The target is a DUF3888 domain-containing protein from Sulfolobaceae.

Target sequence: MSVKTREVKKRKSYRSESISAFKEELRAMSFEPIYGDSVKDIMIRLTAKIQELAEGYAYQVEFPKKADIETEGDVYYFNYTVKVKTPFSVKKLGINVQYMMFDEKIWVGMITKVQ

Starting antibody Fv, numbered sequentially along each chain: VH: EVQLVESGAEVKKPGSSVKVSCKASGGTFSNQAISWVRQAPGQGLEWMGRIFIDIGLTRYAQKFQGRVTITADESTSTAYMELSSLRSEDTAVYYCAREGYDDDKRGMDYWGQGTTVTVSS VL: QSALTQPASVSGSLGQSVTISCTGTSSAKRAYQYFSWYQQHPGKAPNLMIYDTTRYPGVSNRFSGSKSGNTASLTISGLQAEDEADYYCSSSNVFAGTVFGGGTKLTVL

Structure prediction before any mutation:
């Protein structure tokens, strides 16, 4: 335990971001439309997609209870920071989302940035 | 390499319509959009609208809402812009441009050669 | 989307630097997140120079972009005769659309 833990700590400073593959896959979802009946429905669907992706890495994603919300015209902007729990650490990711009403009963949302 | 080739110049009468095509070749259009931008003689650039080719979602500038229709044919990688009820002030060069919407790659990085549309009686 | 304001013209001497500003009027800061800058020589299509604050590949390092709040800036250092052109800023949003500034004519003295 202690020797393995010490060796892991020594190696981390020389390596790239440990969640970088997950981050890049999440970026590949950018501008993919997510449809829903409401803002809430879109966010539930988006959350589910992100959680499903994270499970492929044995990661867990914790979403904040509050997000920065801005509006202009008919467009909504959501920004939130999620915690990514890996087997070794907790990392933070910023996720920017835009959404609007696409049709009378249908909303569309998209990830527009992953930081 | 990405190329955008537009249809040829057009001379139109007031009240008619024009439809300009923009054929894209090279590269991928995933996470991409085609925008239409016009420029009247001696004037600045004016964004008209855009289509996300993969999903068909369109957005139009308010000034052109109701007169412009932008469509795409994914199978031929061709976008179309149709402007109806033409007036003399619609005389301009009409550009199509690829607009990237990948995470850090936003901007109109490839432009067509421009299509001159002249509206005169 | 809200209008983007640019100066109508700027000038500078060969070898000097100039800065062109681009200011949005919307209170929603996210509406101006994705600025870009274009150079246009007479009779030609515009060329993308800066996307956000990053130089487009192949663009000279004499061109740099920055932003703060609702204002983007394009700085051209070491002015050369071929820099004489019209410069446009643009702000783009996936759902809100795109807007161009009115353009700035750069004169190299």
């Amino acid at each position: 335990m202690s020797v393995k833990t010490r060796e892991v700590k020594k190696r981390k400073s020389y390596r790239s971001e440990s969640i970088s593959a997950f981050k890049e896959e999440l970026r590949a979802m950018s501008f993919e439309p997510i449809y829903g009946d409401s803002v809430k429905d879109i966010m539930i669907r988006l959350t589910a997609k992100i959680q499903e992706l994270a499970e492929g890495y044995a990661y867990q994603v914790e979403f904040p209870k509050k997000a920065d919300i801005e509006t202009e015209g008919d467009v909504y902007y959501f920004n939130y920071t999620v915690k990514v729990k890996t087997p070794f650490s907790v990392k933070k990711l910023g996720i920017n989302v835009q959404y609007m009403m696409f049709d009378e009963k249908i909303w569309v949302g998209m990830i527009t940035k992953v930081q | 390499e990405v190329q955008l080739v537009e249809s040829g110049a057009e001379v139109k009468k007031p009240g008619s319509s024009v439809k300009v095509s923009c054929k894209a070749s090279g590269g991928t259009f995933s996470n991409q959009a085609i925008s239409w931008v016009r420029q009247a003689p001696g004037q600045g650039l004016e964004w008209m609208g855009r289509i996300f080719i993969d999903i068909g979602l369109t957005r139009y500038a308010q000034k052109f809402q109701g007169r412009v229709t932008i469509t795409a044919d994914e199978s031929t990688s061709t976008a179309y812009m149709e402007l109806s009820s033409l007036r003399s002030e619609d005389t301009a060069v009409y550009y199509c441009a690829r607009e990237g919407y990948d995470d850090d790659k936003r901007g109109m990085d490839y432009w067509g050669q421009g299509t001159t549309v002249t509206v005169s009686s | 989307q809200s209008a983007l304001t640019q100066p109508a013209s700027v000038s500078g001497s060969l070898g000097q630097s100039v800065t062109i500003s681009c200011t949005g009027t919307s209170s929603a800061k996210r509406a101006y997140q994705y600025f870009s800058w274009y150079q246009q020589h007479p009779g030609k299509a515009p060329n993308l120079m800066i996307y956000d604050t990053t130089r487009y590949p192949g663009v000279s390092n004499r061109f740099s972009g920055s932003k703060s709040g609702n204002t983007a800036s394009l700085t051209i250092s070491g002015l050369q005769a071929e820099d004489e052109a019209d410069y446009y800023c643009s702000s783009s949003n996936v759902f809100a659309g795109t807007v161009f500034g009115g353009g700035t004519k750069l004169t190299v003295l």

All structures and binding effects here are computed predictions, with no experimental measurements behind them.

## Design 1: CDR-H1 and CDR-L3

What does heavy-chain N31K + light-chain N93S do to the starting antibody?

Result: Computed binding is about level, so the starting design remains the current lead. Heavy-chain N31 has no stable contact, whereas the longer lysine hydrogen-bonds to the backbone of target A28 and S30 and rests against target F31. Light-chain S93 keeps the asparagine's hydrogen bonds to target Y77 and Q98 and adds packing against that tyrosine. The extra contacts bring no clear advantage.

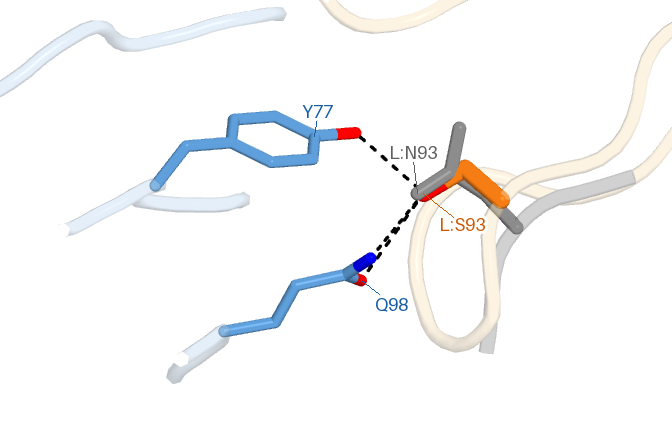
Light-chain N93S, with the old side chain in gray, the new one in orange, and target Y77 and Q98 in blue. Each close-up shows one of several predicted models, with close polar atoms joined by dashes; a bond that most other predictions lack is treated as absent in the text.

## Design 2: A hydroxyl in CDR-L3

How does light-chain F95Y fare?

Result: It underperforms badly in silico. The original phenylalanine nestles among target V75, Q98, Y99, M100, V108 and M110, while the tyrosine version yields no reliable pose. This largely hydrophobic patch may lack either room or a hydrogen-bond partner for the hydroxyl.

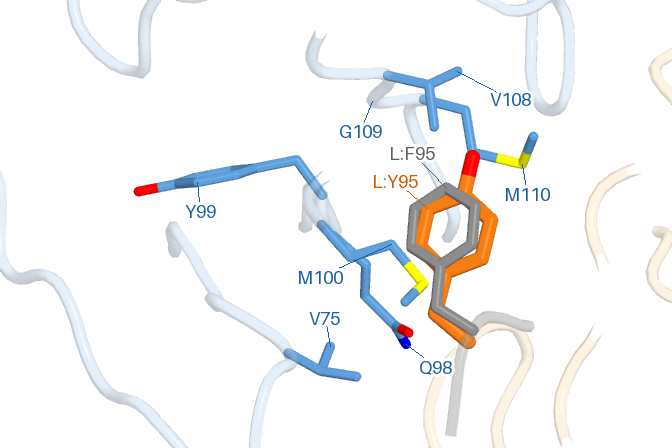
Light-chain F95Y among target V75, Q98, M100, V108 and M110.

## Design 3: Hydrophobics in both CDR3 loops

What happens with heavy-chain D103I + light-chain A96F?

Result: The predicted loss is large. Heavy-chain D103 only grazes target R27 and F31, as light-chain A96 does target V75 and Y77, yet the mutant cannot be placed with confidence. Removing a negative charge near an arginine could be responsible, as could crowding from the new ring.

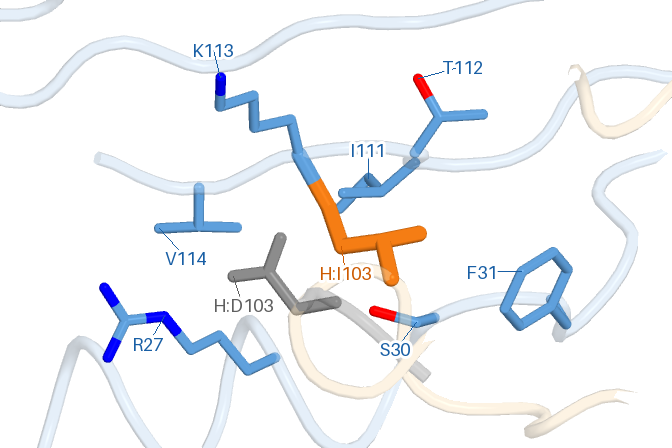
Heavy-chain D103I near target R27, F31 and K113.

## Design 4: Histidine in CDR-H2

What is the effect of heavy-chain L57H?

Result: Computed binding goes down sharply. The leucine lies against target F102, and with histidine no dependable binding mode emerges. A polar ring is probably a poor substitute in this hydrophobic contact.

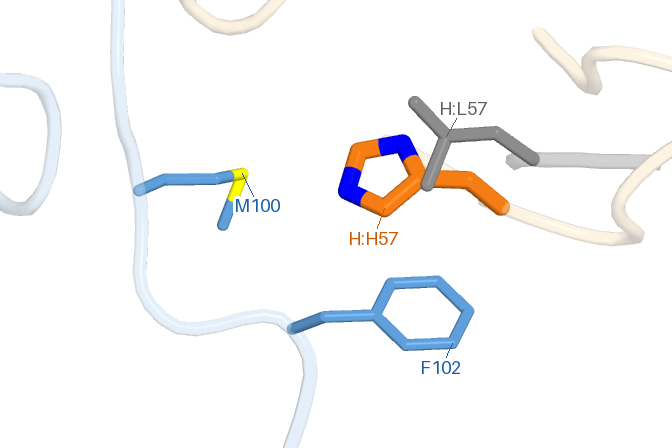
Heavy-chain L57H beside target M100 and F102.

## Design 5: Two tyrosines

How does heavy-chain Y101F + light-chain Y34S compare?

Result: It outperforms the starting design in silico and becomes the current lead. Heavy-chain residue 101 packs against target F31 with or without its hydroxyl. Light-chain Y34 brushes target T112 and K113, while serine makes no lasting contact.

The antibody also shifts. Light-chain K29 now meets target E72 and Y77, and light-chain Y32 meets the latter too, while some packing by heavy-chain R59 and R106 and light-chain V94 disappears. The benefit could come from either mutation or both.

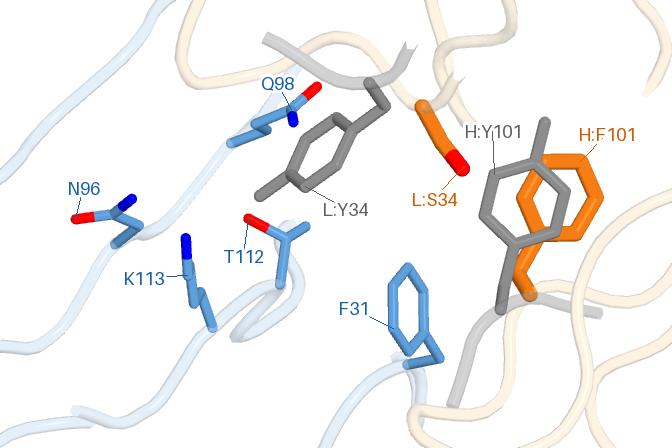
Heavy-chain Y101F + light-chain Y34S with target F31, T112 and K113.

## Design 6: Two leucines

What follows from heavy-chain F101L + light-chain F95L?

Result: This pair falls far below the current lead in silico. Heavy-chain L101 still touches target F31. Light-chain L95 keeps most of its neighbors and adds a backbone hydrogen bond to target Q98, but no longer reaches target V108. The pose moves, and light-chain R30 replaces K29 in a salt bridge to target E70. Leucine may fill these sites less fully than a broad aromatic ring.

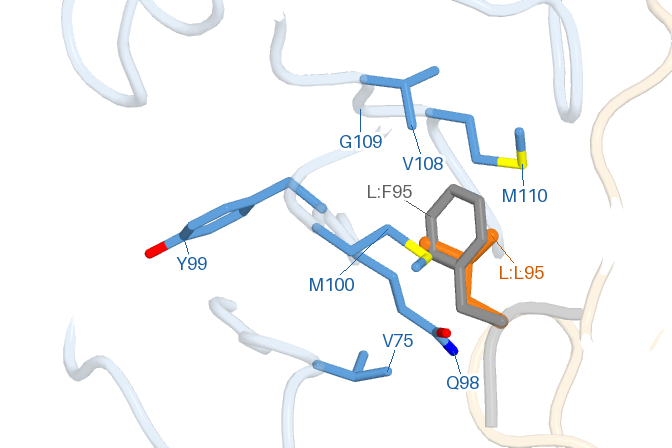
Light-chain F95L among target V75, Q98, M100, V108 and M110.

## Design 7: Two positions in CDR-H3

Where does heavy-chain F101P + R106I take the design?

Result: It brings a large predicted loss. In the current lead, heavy-chain F101 sits against target F31, and heavy-chain R106 skims target F31 and T112. The mutant has no trustworthy pose to inspect. Proline removes the aromatic ring and may distort the loop, though losing the arginine could also matter.

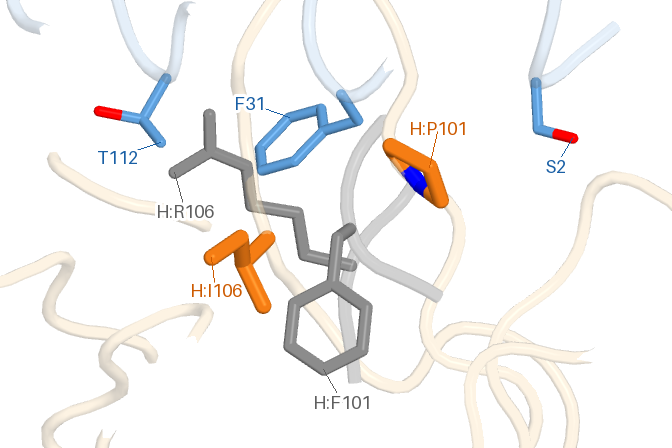
Heavy-chain F101P + R106I near target F31 and T112.

## Design 8: Moving a ring within CDR-L3

What does light-chain N93F + F95L do?

Result: Computed binding goes down. Light-chain F93 has no polar side chain and hydrogen-bonds to target Q98 through backbone, while light-chain L95 again misses target V108. Light-chain K29 loses its salt bridge to target E70, although heavy-chain D103 gains one to target R27. Both designs containing F95L underperform, which casts suspicion on it without isolating it.

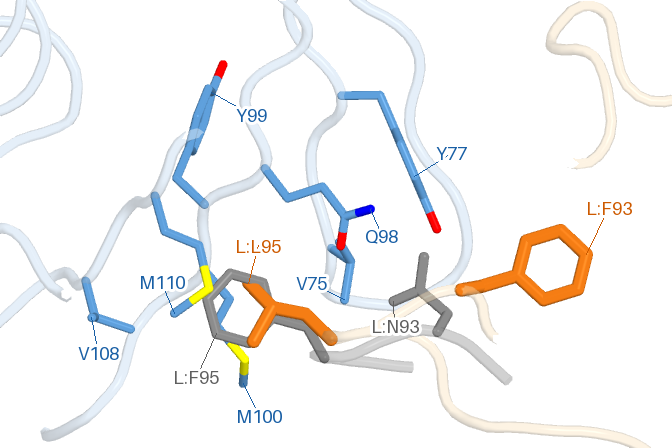
Light-chain N93F + F95L with target Y77, Q98, M100 and V108.

## Design 9: Arginine in CDR-L1

Does light-chain A31R change the prediction?

Result: Computed binding is essentially unchanged, and the mutation is not kept. Alanine has no steady partner, whereas arginine forms a salt bridge with target E70. Light-chain Y32 gains a hydrogen bond to the same glutamate but stops packing against target Q98. The new charge pair may only repay the cost of shedding water.

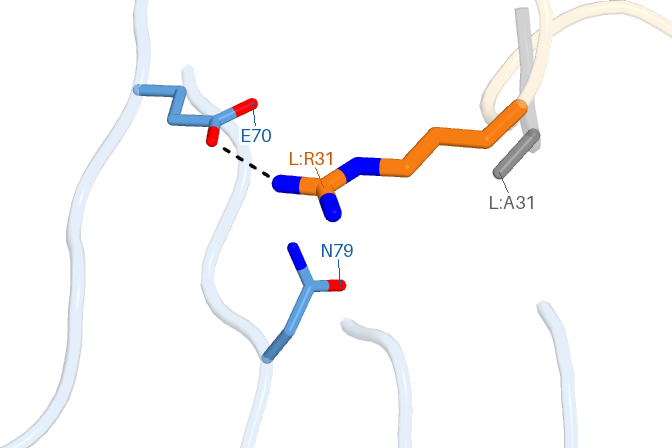
Light-chain A31R beside target E70 and N79.

## Design 10: Two polar swaps

How does the antibody respond to light-chain S27N + N93H?

Result: It underperforms heavily in silico. Light-chain S27 lies at the fringe of target E72, and light-chain N93 hydrogen-bonds to target Q98. After mutation, the placement of the antibody is uncertain. Histidine may fit position 93 less easily than asparagine or serine, but S27N could contribute.

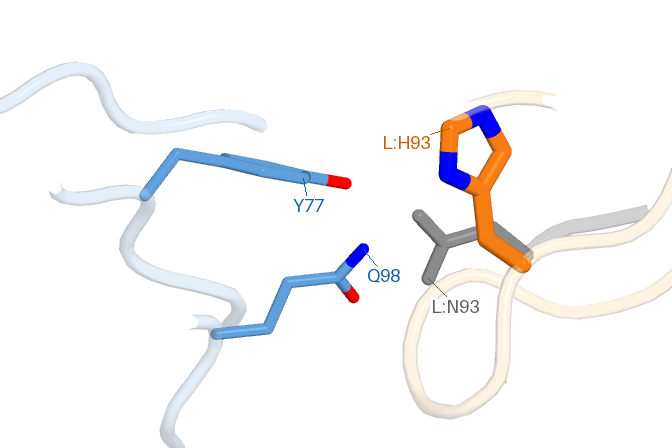
Light-chain N93H beside target Y77 and Q98.

## Design 11: Tyrosine and arginine

What comes of heavy-chain R106Y + light-chain N93R?

Result: The outcome is a predicted loss. Heavy-chain Y106 turns glancing contacts into packing against target F31 and a hydrogen bond to the target T112 backbone. Light-chain R93 trades the hydrogen bond to target Q98 for a salt bridge with target E72. As the pose shifts, light-chain K29 loses contacts with target E70, E72 and Y77, which may outweigh the additions.

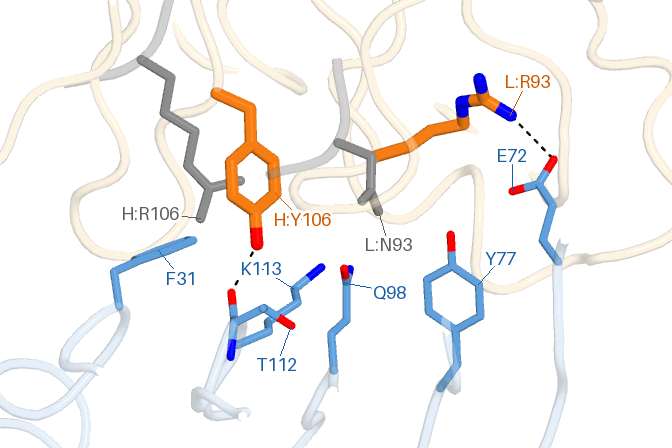
Heavy-chain R106Y + light-chain N93R with target F31, E72, Q98 and T112.

## Design 12: Two positions in CDR-L1

What about light-chain A31R + S34Y, which puts back the original tyrosine?

Result: Computed binding goes up, making this the current lead. Light-chain R31 forms a salt bridge that alanine cannot, this time with target E72. Neither serine nor tyrosine at light-chain 34 holds a stable target contact. The antibody repositions, so heavy-chain D103 pairs with target R27 and heavy-chain R59 regains target M100, while light-chain K29 gives up contacts.

Since A31R alone is neutral, the tyrosine seems to matter, by itself or together with the arginine. Its effect is presumably indirect.

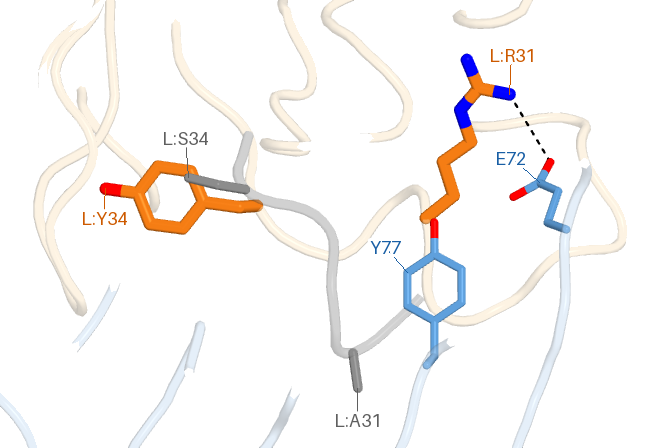
Light-chain A31R + S34Y near target E72 and Y77, with the old binder overlaid on the new pose.

## Design 13: A longer acid in CDR-H3

How much does the extra methylene of heavy-chain D103E matter?

Result: The design underperforms the current lead in silico. Heavy-chain D103 now forms salt bridges with target R27 and K113 and a hydrogen bond to the target V114 backbone. Glutamate merely grazes target R27, and heavy-chain R106 loses its hold on target F31 and T112. The charge is the same, so geometry is the likely cause.

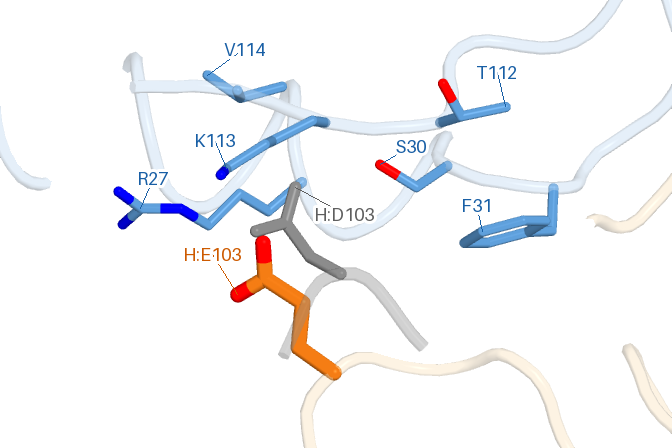
Heavy-chain D103E among target R27, K113 and V114.

## Design 14: Leucine and glutamate in CDR-H3

What changes with the combination heavy-chain F101L + D103E?

Result: Computed binding drops steeply. Heavy-chain L101 still meets target F31. Heavy-chain E103 keeps the links to target R27 and V114 and touches target K113, but lacks that second salt bridge. The loss exceeds that of D103E alone, suggesting that position 101 prefers phenylalanine even though leucine reaches the same partner.

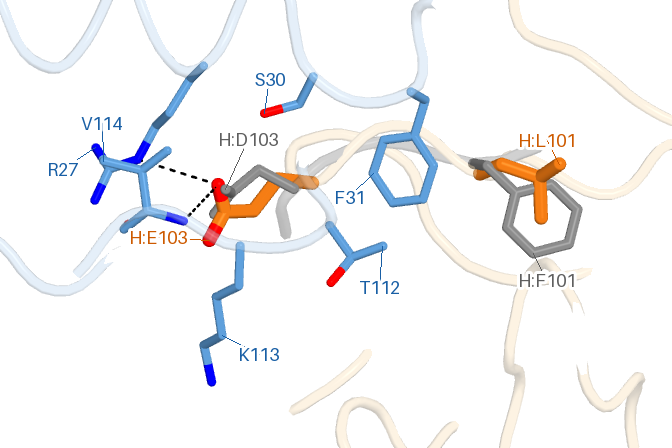
Heavy-chain F101L + D103E with target R27, F31, K113 and V114.

## Design 15: Two smaller residues

How does heavy-chain L57V + light-chain S26G perform?

Result: It gives a predicted loss. Valine preserves the contact with target F102, but nearby heavy-chain R59 slips off target M100. Light-chain residue 26 has no persistent contact in either form. A looser fit from valine or a more flexible loop from glycine could explain the decline.

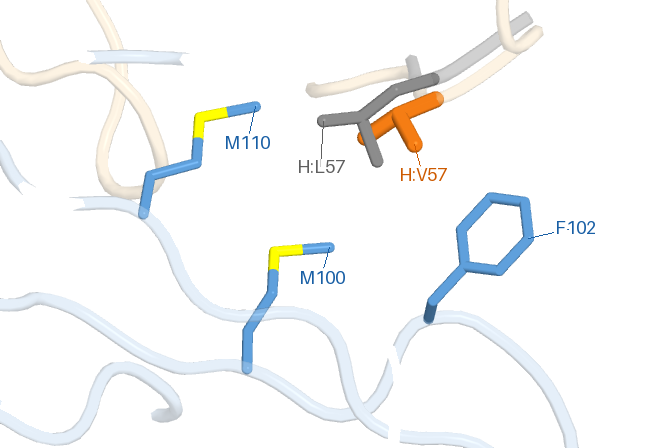
Heavy-chain L57V near target M100, F102 and M110.

## Design 16: A ring in CDR-L1

What does light-chain R30Y do?

Result: It delivers a predicted gain and becomes the current lead. The arginine forms salt bridges with target D68 and E70 and packs against target E70 and Y77. Tyrosine keeps that packing, hydrogen-bonds to target E70, and adds both packing and a backbone hydrogen bond with target E72. Meanwhile, light-chain K29 takes over the salt bridge to target E70. The ring probably covers this surface better while its neighbor supplies the charge.

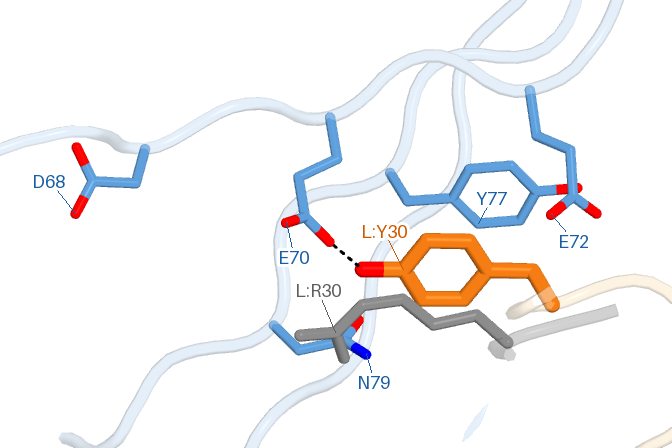
Light-chain R30Y among target D68, E70, E72 and Y77.

## Design 17: A ring in CDR-H2

How does the same swap play out as heavy-chain R59Y?

Result: Computed binding goes far down. The arginine makes a salt bridge with target D74 and leans on target M100, whereas the tyrosine variant finds no convincing pose. This site likely depends on the positive charge, the flexible reach, or both.

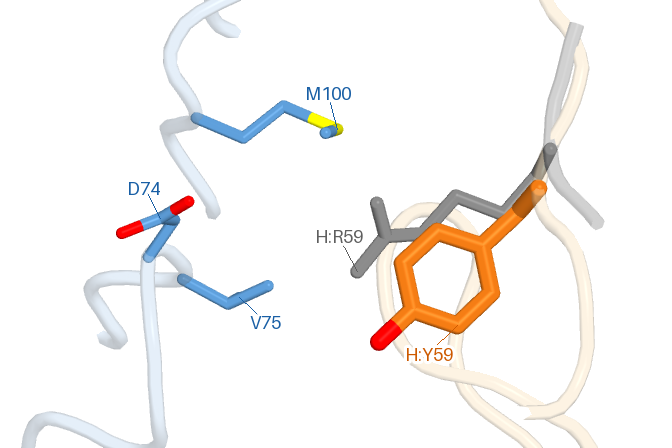
Heavy-chain R59Y beside target D74, V75 and M100.

## What this target wants

Design 16 is the best overall and far outperforms the start in silico. It carries heavy-chain Y101F and light-chain R30Y + A31R, with light-chain 34 back to its original tyrosine.

Final sequence: VH: EVQLVESGAEVKKPGSSVKVSCKASGGTFSNQAISWVRQAPGQGLEWMGRIFIDIGLTRYAQKFQGRVTITADESTSTAYMELSSLRSEDTAVYYCAREGFDDDKRGMDYWGQGTTVTVSS VL: QSALTQPASVSGSLGQSVTISCTGTSSAKYRYQYFSWYQQHPGKAPNLMIYDTTRYPGVSNRFSGSKSGNTASLTISGLQAEDEADYYCSSSNVFAGTVFGGGTKLTVL

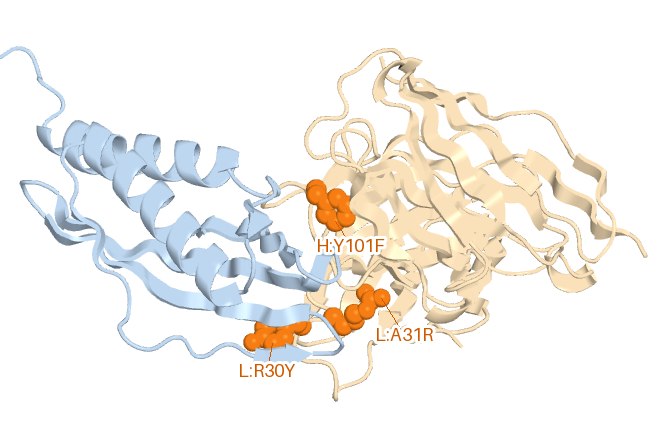
The final complex, with the target in pale blue, the binder in pale orange, and side chains that differ from the start as orange spheres.

The predictions favor an interface built around hydrophobic contacts. Light-chain F95 covers the target strands around V75, M100, V108 and M110, heavy-chain F101 meets target F31, and heavy-chain L57 meets target F102. Added polarity at light-chain 95 or heavy-chain 57 causes large predicted losses. Every design that shrinks one of these three residues also underperforms, although each carries a second mutation.

Around those contacts, the predictions favor precisely placed charges: heavy-chain R59 for target D74, and aspartate over glutamate at heavy-chain 103 for target R27 and K113. For target E70, E72 and Y77, the preferred arrangement is light-chain Y30 flanked by K29 and R31. Light-chain 93 appears to suit a small polar residue, though the bulkier alternatives appear only in double mutants.

Finally, the predictions argue against judging a mutation by its new contacts alone. An added salt bridge can leave computed binding flat, and a shift in pose can cost contacts elsewhere, so each change needs checking across the whole interface.